Binding an exposed strand of a FecR domain-containing protein with a nanobody

This site on a FecR domain-containing protein poses a mixed chemical problem. An exposed strand offers backbone groups for hydrogen bonding, but they lie among acidic, basic and nonpolar side chains, and a binder must compensate for the water it displaces from each polar group.

Target sequence: MPNRTWITRFVVDRRGFFYAAIGAILPALKIRPASAAEEVGSVQEVKGDAFAEAEGRRRNLQRSAPLFLKDIVATGPDARLVLHLGSATTLQLGSSARLTIDRFLVNVGGDITLQSGPILFDRSEDAAPVDMQFHGSFGLIAVRGTRFFAGPSAGVFGVFVARGAVTVSAAGTEVVVRAGEGTNIPLMGGAPSAPTPWGAERIRNAMQSVQ

Starting nanobody: QVQLVESGGGLVQAGGSLRLSCAASGRTDSIYIMGWYRQAPGKQRELVAAITGDNGIYYGDFVKGRFTISRGNAKNTVYLQMNSLSVEDTAVYYCAAKEGRPRQVTISDESSYDYWGQGTQVTVSS

Here is the predicted structure of the unmutated complex.
Amino acid sequence: MPNRTWITRFVVDRRGFFYAAIGAILPALKIRPASAAEEVGSVQEVKGDAFAEAEGRRRNLQRSAPLFLKDIVATGPDARLVLHLGSATTLQLGSSARLTIDRFLVNVGGDITLQSGPILFDRSEDAAPVDMQFHGSFGLIAVRGTRFFAGPSAGVFGVFVARGAVTVSAAGTEVVVRAGEGTNIPLMGGAPSAPTPWGAERIRNAMQSVQ
Amino acid sequence: QVQLVESGGGLVQAGGSLRLSCAASGRTDSIYIMGWYRQAPGKQRELVAAITGDNGIYYGDFVKGRFTISRGNAKNTVYLQMNSLSVEDTAVYYCAAKEGRPRQVTISDESSYDYWGQGTQVTVSS
């Protein structure tokens, strides 16, 4: 699988072009206003350019802007974006990240399609865990009440856990990544590597990419 | 100790459908993976489908959307809905289970599984 083409197709073809055609048409009554969509959170902080897109409509994201179910959230080059989902979940996006909030129920969990990272997910230790799934061309990351990084790292797609544990599934293999460990998923597709501790420099680079 | 009992096999014409069931009994609270393997005469056993406690779902490449694995209400039963059957699907179908959540598992590696049922025959006639 030439997984590298997914980057081009995700950015250029699938949503923007396809949806723009629909949003430009008609029924002139673009009735289902975005505000009828379920609000799931808000922007806590933004540096650089960030925007959300829903139903063919694009809006810039500033501090306190609301986020809605089915929003496609993206960051520009050199951008940093901090989202608050529900009362206890923070999602940080680094440069050139893109994700879709497919489902989110406060205190239950949800689903996110991660088209590109880097991201850092954090669920407060004081809150009950929730069940989140992150889907992408890399595979699946199943999460409960953790702090973890996912995105480009050291030339591959990396998943590192700072607190808790996640399950990473790809290409018929499933690994459990514990705190202090990370796994590598080849960008062409493939199984996650056996989890190993990441060195301090790699951890620092990953965190700087989203903070 | 876990016991697995398959049911639902039988004879079906090509293009038809069957639904297999696997019921687990015993110490089922610790089961993390349940799945289906099949073995045709003279062939090695191969993964058909599996479902994990983290709701991961896996299929063998030959399935190509024709089969669906699902879990029953009590979560100690799994089903395999098989549609668009062809003669190449003729095999003994085995239920398998893995106890405990492993740090790493290759779902298609049959050595990963701790318990096996006795199998149920599926025969597809042309």
């Amino acid at each position: 699988m030439p997984n590298r083409t997914w980057i081009t197709r995700f950015v250029v073809d699938r949503r923007g072009f396809f949806y723009a055609a629909i949003g430009a048409i008609l029924p002139a009554l673009k009735i289902r206003p975005a505000s009828a969509a379920e609000e799931v959170g808000s922007v806590q902080e933004v540096k650089g350019d960030a925007f959300a897109e829903a139903e063919g409509r694009r809006r810039n994201l500033q501090r306190s802007a609301p986020l809605f179910l089915k929003d496609i959230v993206a960051t520009g080059p050199d951008a940093r974006l901090v989202l608050h989902l529900g009362s206890a979940t923070t999602l940080q996006l680094g440069s050139s990240a893109r994700l879709t909030i497919d489902r989110f129920l406060v205190n239950v969990g949800g689903d996110i399609t991660l088209q590109s990272g880097p991201i850092l997910f954090d669920r407060s230790e004081d809150a009950a865990p929730v069940d989140m799934q992150f889907h992408g061309s890399f595979g699946l990351i199943a999460v409960r009440g953790t702090r973890f990084f996912a995105g480009p790292s050291a030339g591959v797609f990396g998943v590192f856990v700072a607190r808790g544990a996640v399950t990473v599934s790809a290409a018929g293999t499933e690994v459990v990544v514990r705190a202090g460990e990370g796994t590598n998923i080849p960008l062409m597709g493939g199984a996650p590597s056996a989890p190993t501790p990441w060195g301090a420099e790699r951890i620092r680079n990953a965190m700087q990419s989203v903070q | 100790q876990v016991q697995l009992v398959e049911s639902g096999g039988g004879l079906v014409q090509a293009g038809g459908s069957l639904r297999l069931s696997c019921a687990a009994s015993g110490r089922t609270d610790s089961i993390y993976i349940m799945g289906w393997y099949r073995q045709a005469p003279g062939k090695q056993r191969e993964l058909v489908a599996a479902i994990t406690g983290d709701n991961g779902i896996y299929y063998g490449d030959f399935v190509k959307g024709r089969f669906t694995i699902s879990r029953g209400n009590a979560k100690n039963t799994v089903y395999l809905q098989m549609n668009s059957l062809s003669v190449e699907d003729t095999a003994v179908y085995y239920c398998a289970a893995k106890e405990g959540r492993p740090r790493q598992v290759t779902i298609s590696d049959e050595s990963s599984y701790d318990y096996w049922g006795q199998g149920t025959q599926v025969t597809v006639s042309s």

Residues are numbered sequentially along each chain, not by an antibody scheme. All structures and outcomes here are computed predictions, and none comes from an experiment. The binder's CDR3 loop runs along target residues Gly172 to Val176, while CDR1 and CDR2 approach target Glu174. Each variant is made from the reference, the best design so far, and compared with it.

1. T106P replaces a CDR3 threonine that hydrogen-bonds to target Thr173. Does the variant retain, exceed or fall short of the reference's predicted binding? It falls far short, and no reliable binding geometry emerges. Proline probably distorts the stretch of binder backbone that pairs with the target.

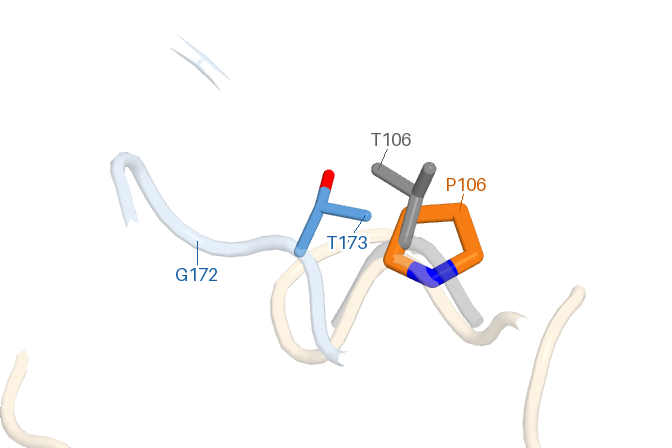
T106P beside target Gly172 and Thr173, with the old side chain gray, the new one orange and target residues blue. Each close-up shows one of several predicted models, with close polar atoms joined by dashes; the text goes by what most predictions agree on, which may be fewer bonds.

2. T52Q lengthens a CDR2 residue that only grazes target Glu174. How well is the nanobody expected to bind afterward? Far less well than before. The complex cannot be modelled with confidence, so no contacts explain the loss, though glutamine may be too long for the space.

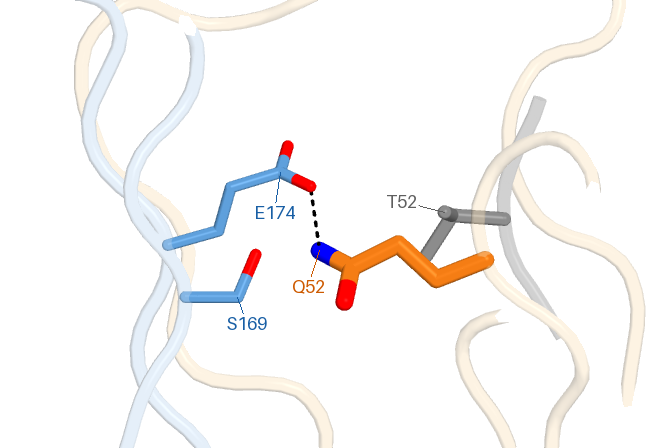
T52Q with target Ser169 and Glu174.

3. S108P alters a CDR3 serine in faint contact with target Gly172. Is the binder predicted to attach better? No, much less well, and its placement becomes uncertain. Since serine has little contact to lose, the likely cause is proline's restriction of the loop backbone.

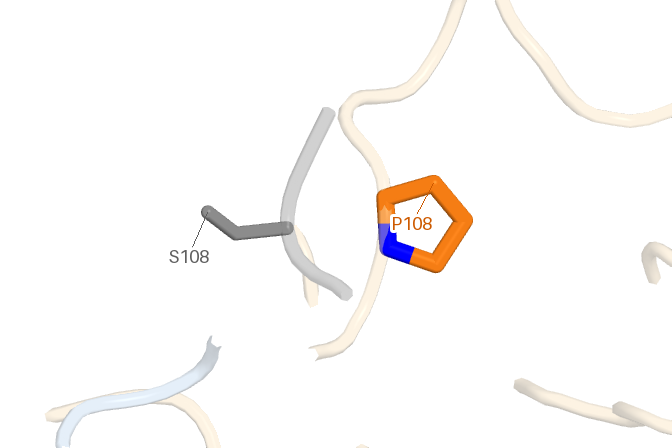
S108P laid onto the reference's pose, with no target residue near enough to draw.

4. I107L changes a CDR3 residue that rests against target Gly172 and shares a backbone hydrogen bond with it. In what direction, if any, does predicted binding move? Sharply upward, and this variant becomes the reference. Leucine keeps the same contacts, while binder Tyr58 settles against target Ala171 and gives up hydrogen bonds to target Ser169 and Glu174. Moving the side-chain branch away from the backbone may allow a better fit against this target loop.

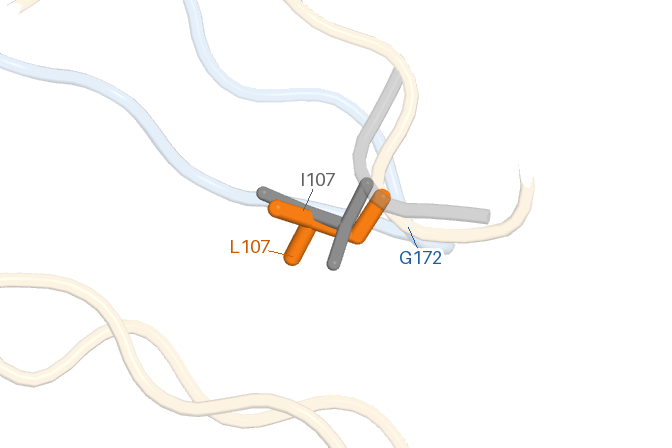
I107L next to target Gly172.

5. R103K replaces a CDR3 arginine that forms a salt bridge with target Glu181, lies against target Arg178 despite their like charges, and hydrogen-bonds to the backbone of target Val176 through both its backbone and its side chain. Is this version predicted to be the better binder? No, a much poorer one. Lysine keeps the salt bridge and backbone pairing but loses the side-chain bond to Val176 and the packing with Arg178, whose charge remains close. Positive charge alone appears insufficient.

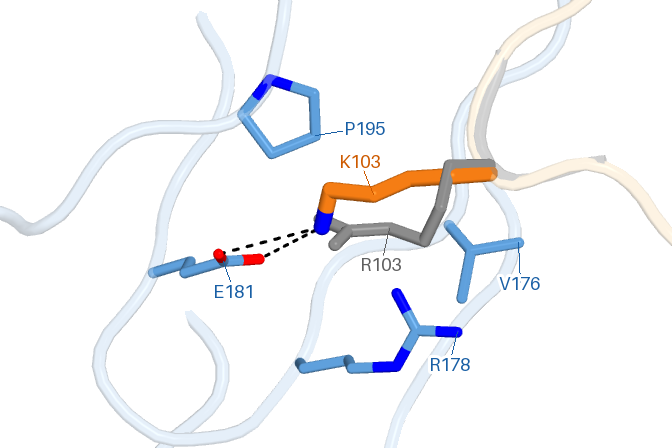
R103K among target Val176, Arg178, Glu181 and Pro195.

6. T52I removes the hydroxyl of a threonine that, in the current reference, touches and hydrogen-bonds to target Glu174. Briefly, what does it do to predicted binding? It impairs it. Isoleucine keeps only the packing, and the binder shifts: its Asp54 leaves target Ala142 and Thr167, while its Arg101 gains packing with Thr167 and its Thr106 bonds to target Thr173. Covering a carboxylate without offering a donor is probably costly.

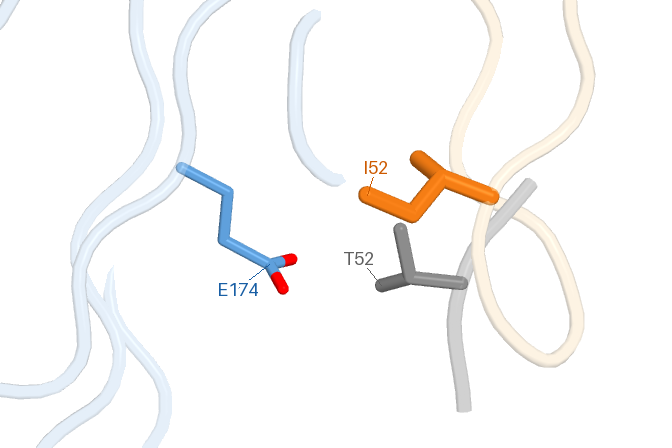
T52I beside target Glu174.

7. R103L puts a nonpolar side chain where arginine engages target Val176, Arg178 and Glu181. Does modelled binding match, exceed or fall short of the reference's? It falls short. In a shifted pose, leucine keeps the backbone pairing and touches Val176 and Arg178. That packing apparently cannot repay the lost salt bridge and side-chain hydrogen bond.

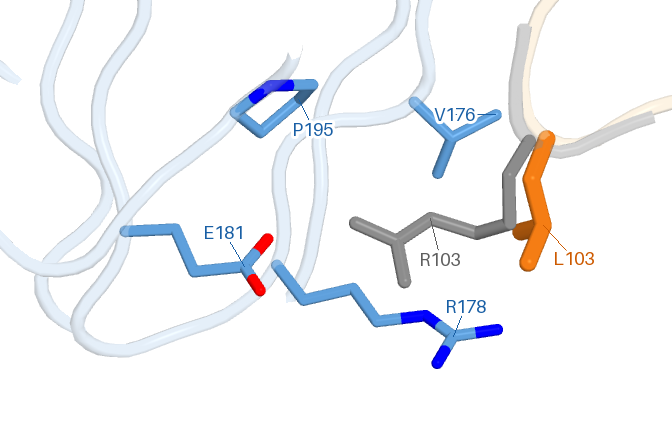
R103L with target Val176, Arg178, Glu181 and Pro195.

8. D54S+T106K changes two loops. In CDR2, Asp54 touches target Ala142 and Thr167, hydrogen-bonds to the latter and sits near target Glu174; in CDR3, Thr106 only brushes target Gly172 and Thr173. How well is this variant expected to bind? Better than before, so both mutations enter the reference. Ser54 still rests on Thr167, and Lys106 remains peripheral. Removing a negative charge near Glu174 plausibly helps, but neither mutation is tested alone, so the credit cannot be assigned.

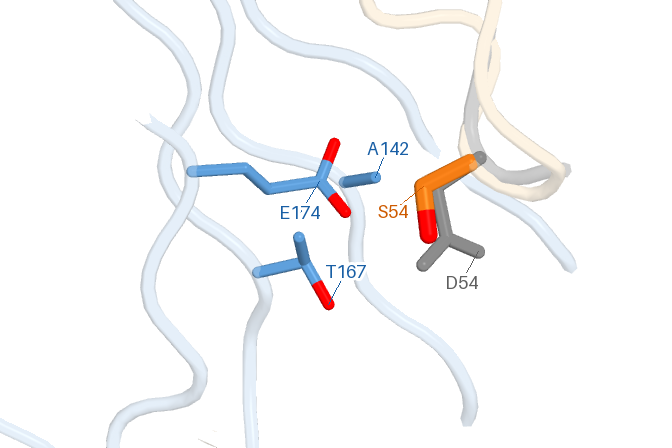
D54S with target Ala142, Thr167 and Glu174.

9. R103I substitutes a short, branched side chain for the arginine that meets target Val176, Arg178 and Glu181. Does the binder attach better in the prediction? No, less well. Only the backbone bond to Val176 survives at this position, presumably because isoleucine lacks both reach and polarity.

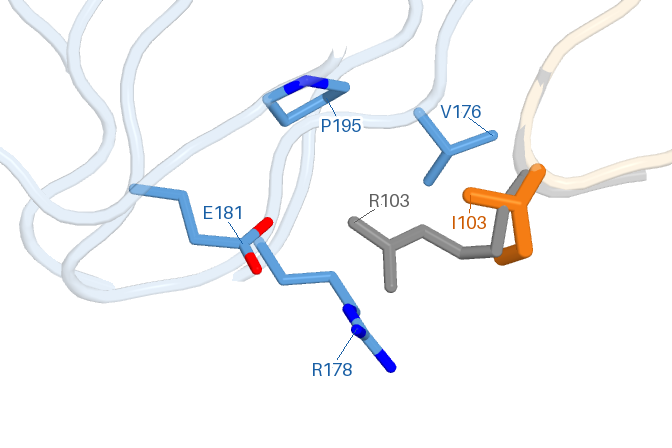
R103I near target Val176, Arg178, Glu181 and Pro195.

10. R103W exchanges the same arginine, with its salt bridge to target Glu181, for a large aromatic residue. Which way, if any, does computed binding move? Steeply downward. Tryptophan retains the backbone bond to target Val176 and leans on target Pro195, but loses arginine's other interactions. A flat ring seems no substitute for the charged guanidinium group.

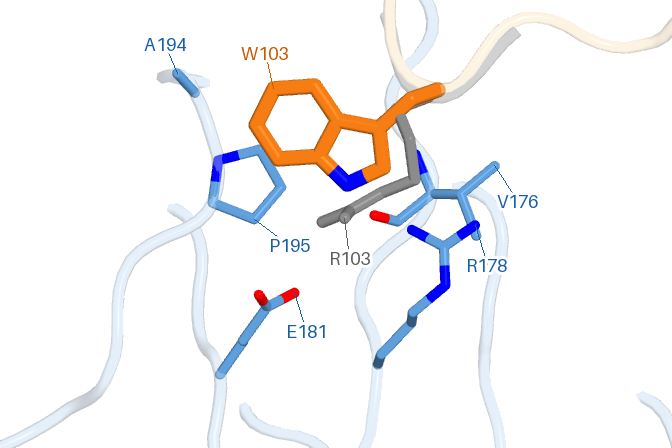
R103W with target Val176, Arg178, Glu181, Ala194 and Pro195.

11. V105H alters a CDR3 valine whose backbone pairs with that of target Glu174. Is this predicted to be a better binder than the reference? No, a far poorer one. The backbone bond persists, binder Ser54 gains a hydrogen bond to Glu174, and binder Tyr58 trades target Ala171 for packing and hydrogen bonding with target Ser169. These contacts do not explain the loss; valine's compact shape and preference for strands may matter.

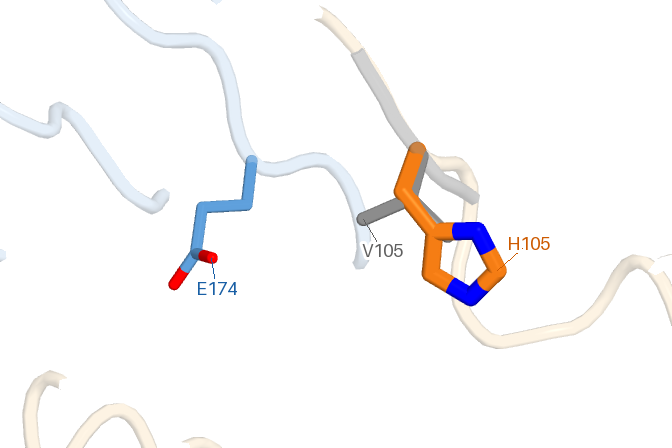
V105H beside target Glu174.

12. T52Y places an aromatic ring where threonine hydrogen-bonds to target Glu174. In short, what is the predicted effect on binding? It impairs it severely. Tyrosine touches Glu174 without bonding to it, and binder Ser54 loses its packing with target Thr167. The ring probably holds its hydroxyl too far out to replace threonine's.

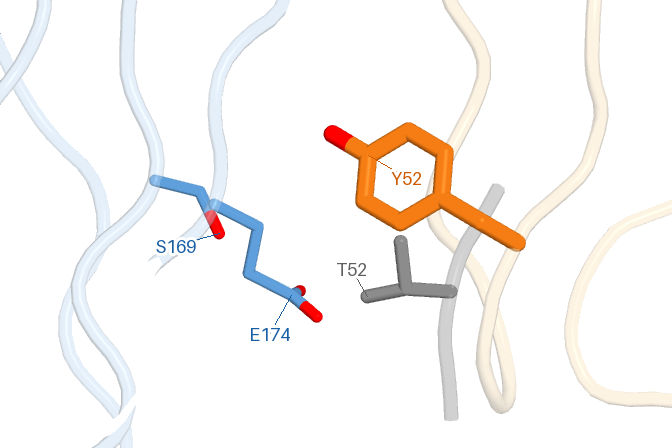
T52Y with target Ser169 and Glu174.

13. G56A+R103W changes a CDR2 glycine that skims target Leu140, Ser169 and Glu174, along with the arginine bridging to target Glu181. Does the variant keep, surpass or fall short of the reference's predicted binding? It falls far short. Ala56 makes little contact, and binder Ser54 gains a bond to Glu174. Trp103 keeps the backbone pairing and lies against target Val176 and Arg178, without a salt bridge. R103W alone does similar harm, so the effect of G56A remains unclear.

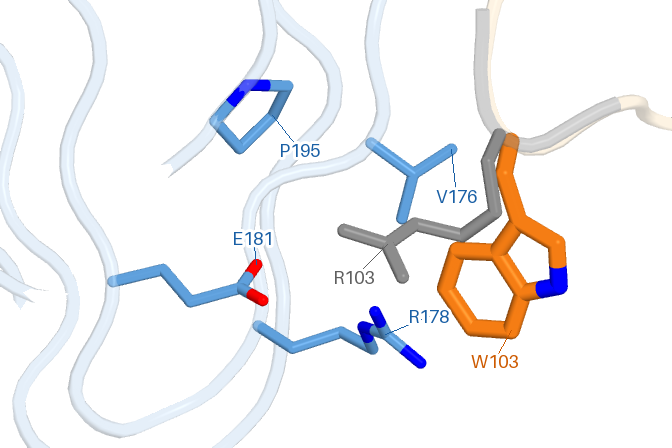
R103W in the double variant, with target Val176, Arg178, Glu181 and Pro195.

14. T52K brings a positive charge to the position where threonine bonds to target Glu174. How well should the nanobody now bind, by prediction? Far less well, with no dependable pose. Although the charges are complementary, lysine is probably too long to fit where threonine does.

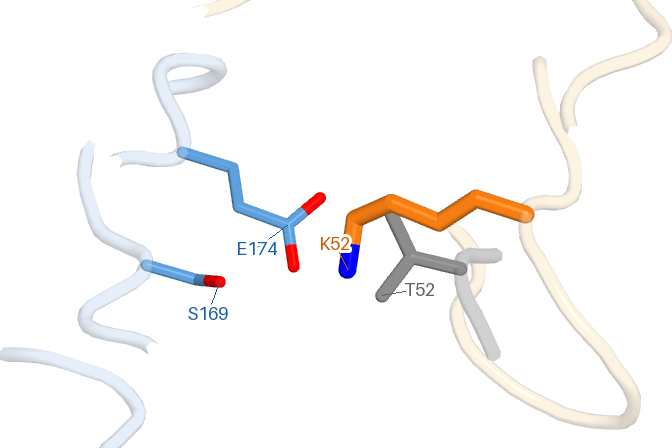
T52K near target Ser169 and Glu174.

15. N55G removes a CDR2 side chain at a position in marginal contact with target Gln133 and Leu140. Is the binder expected to attach better? Yes, and the variant becomes the reference. Glycine's own contacts remain marginal, but neighbouring Ser54 gains a hydrogen bond to target Glu174. That bond also appears in poorer variants, so glycine's freedom to ease the CDR2 turn may matter as well.

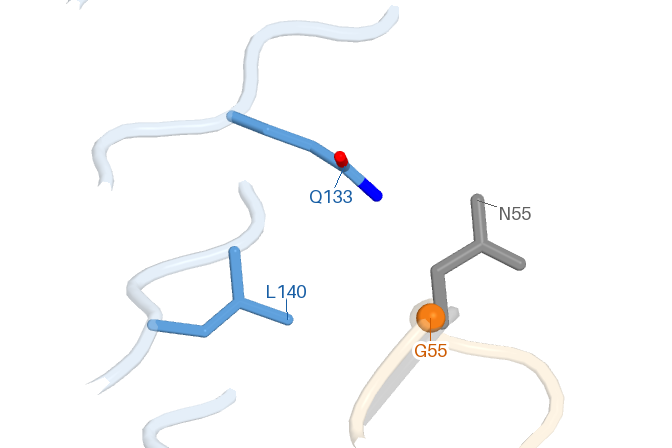
N55G with target Gln133 and Leu140.

16. V105L enlarges the valine that now rests against target Glu174 as well as pairing with its backbone. In what direction, if any, does modelled binding go? Far downward. Leucine keeps the backbone bond but loses the packing. Together with the histidine result, this suggests a need for valine's small, beta-branched shape.

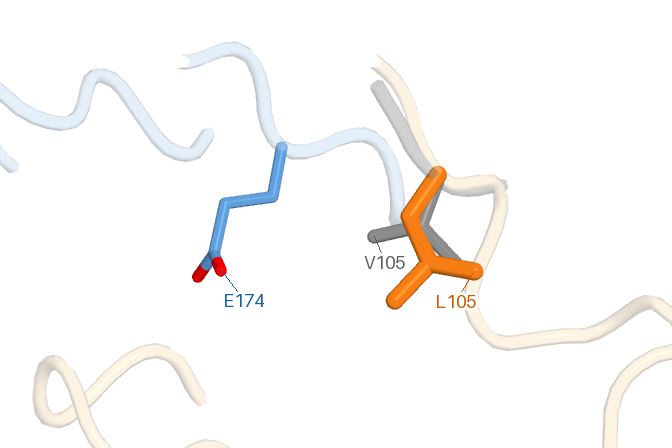
V105L beside target Glu174.

17. L107F puts a ring in place of the leucine that touches target Gly172 and pairs with its backbone. Is this version predicted to outdo the reference? No, it is a much poorer binder. Phenylalanine keeps those interactions and also reaches target Glu174, so the contacts give no clear explanation. Its ring may crowd the carboxylate or shield it from water.

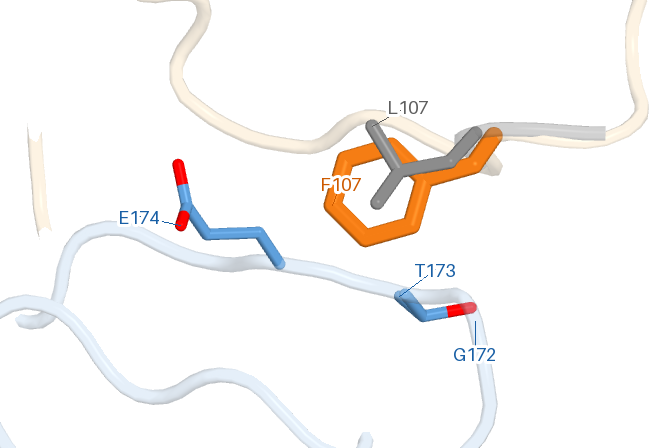
L107F with target Gly172, Thr173 and Glu174.

The best design overall carries D54S+N55G+T106K+I107L. Its interface is modelled with confidence, and it is predicted to bind far better than the starting nanobody.

Final sequence: QVQLVESGGGLVQAGGSLRLSCAASGRTDSIYIMGWYRQAPGKQRELVAAITGSGGIYYGDFVKGRFTISRGNAKNTVYLQMNSLSVEDTAVYYCAAKEGRPRQVKLSDESSYDYWGQGTQVTVSS

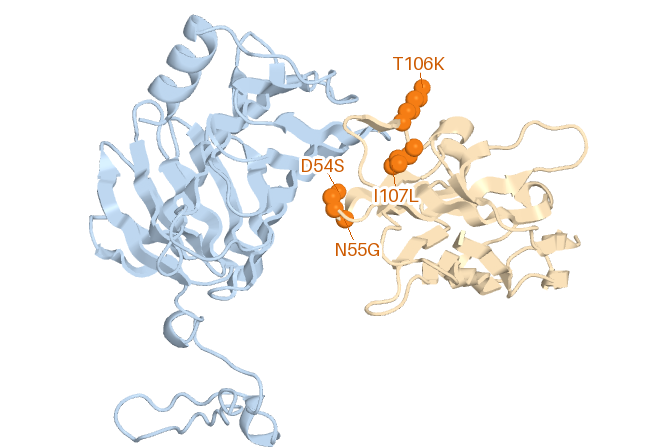
The final complex, with the target pale blue, the binder pale orange and side chains that differ from the start as orange spheres.

The predictions favor a CDR3 that pairs with the target backbone, joining binder residues 103, 105 and 107 to target Val176, Glu174 and Gly172, respectively. Among the residues tried, they prefer arginine at 103, which combines a salt bridge, hydrogen bonding and packing; compact valine at 105; and leucine at 107. Binder Tyr32, Tyr58, Arg101 and Gln104 add contacts, but no variant tests them.

Around target Glu174, the predictions favor small, neutral hydrogen-bond donors in CDR2: Thr52 and Ser54, with flexible Gly55 alongside, although Ser54 is tested only together with Lys106. They disfavor proline at binder positions 106 and 108, longer or nonpolar side chains at 52, extra bulk at 105 and 107, and every tested replacement of Arg103, even one that keeps its charge.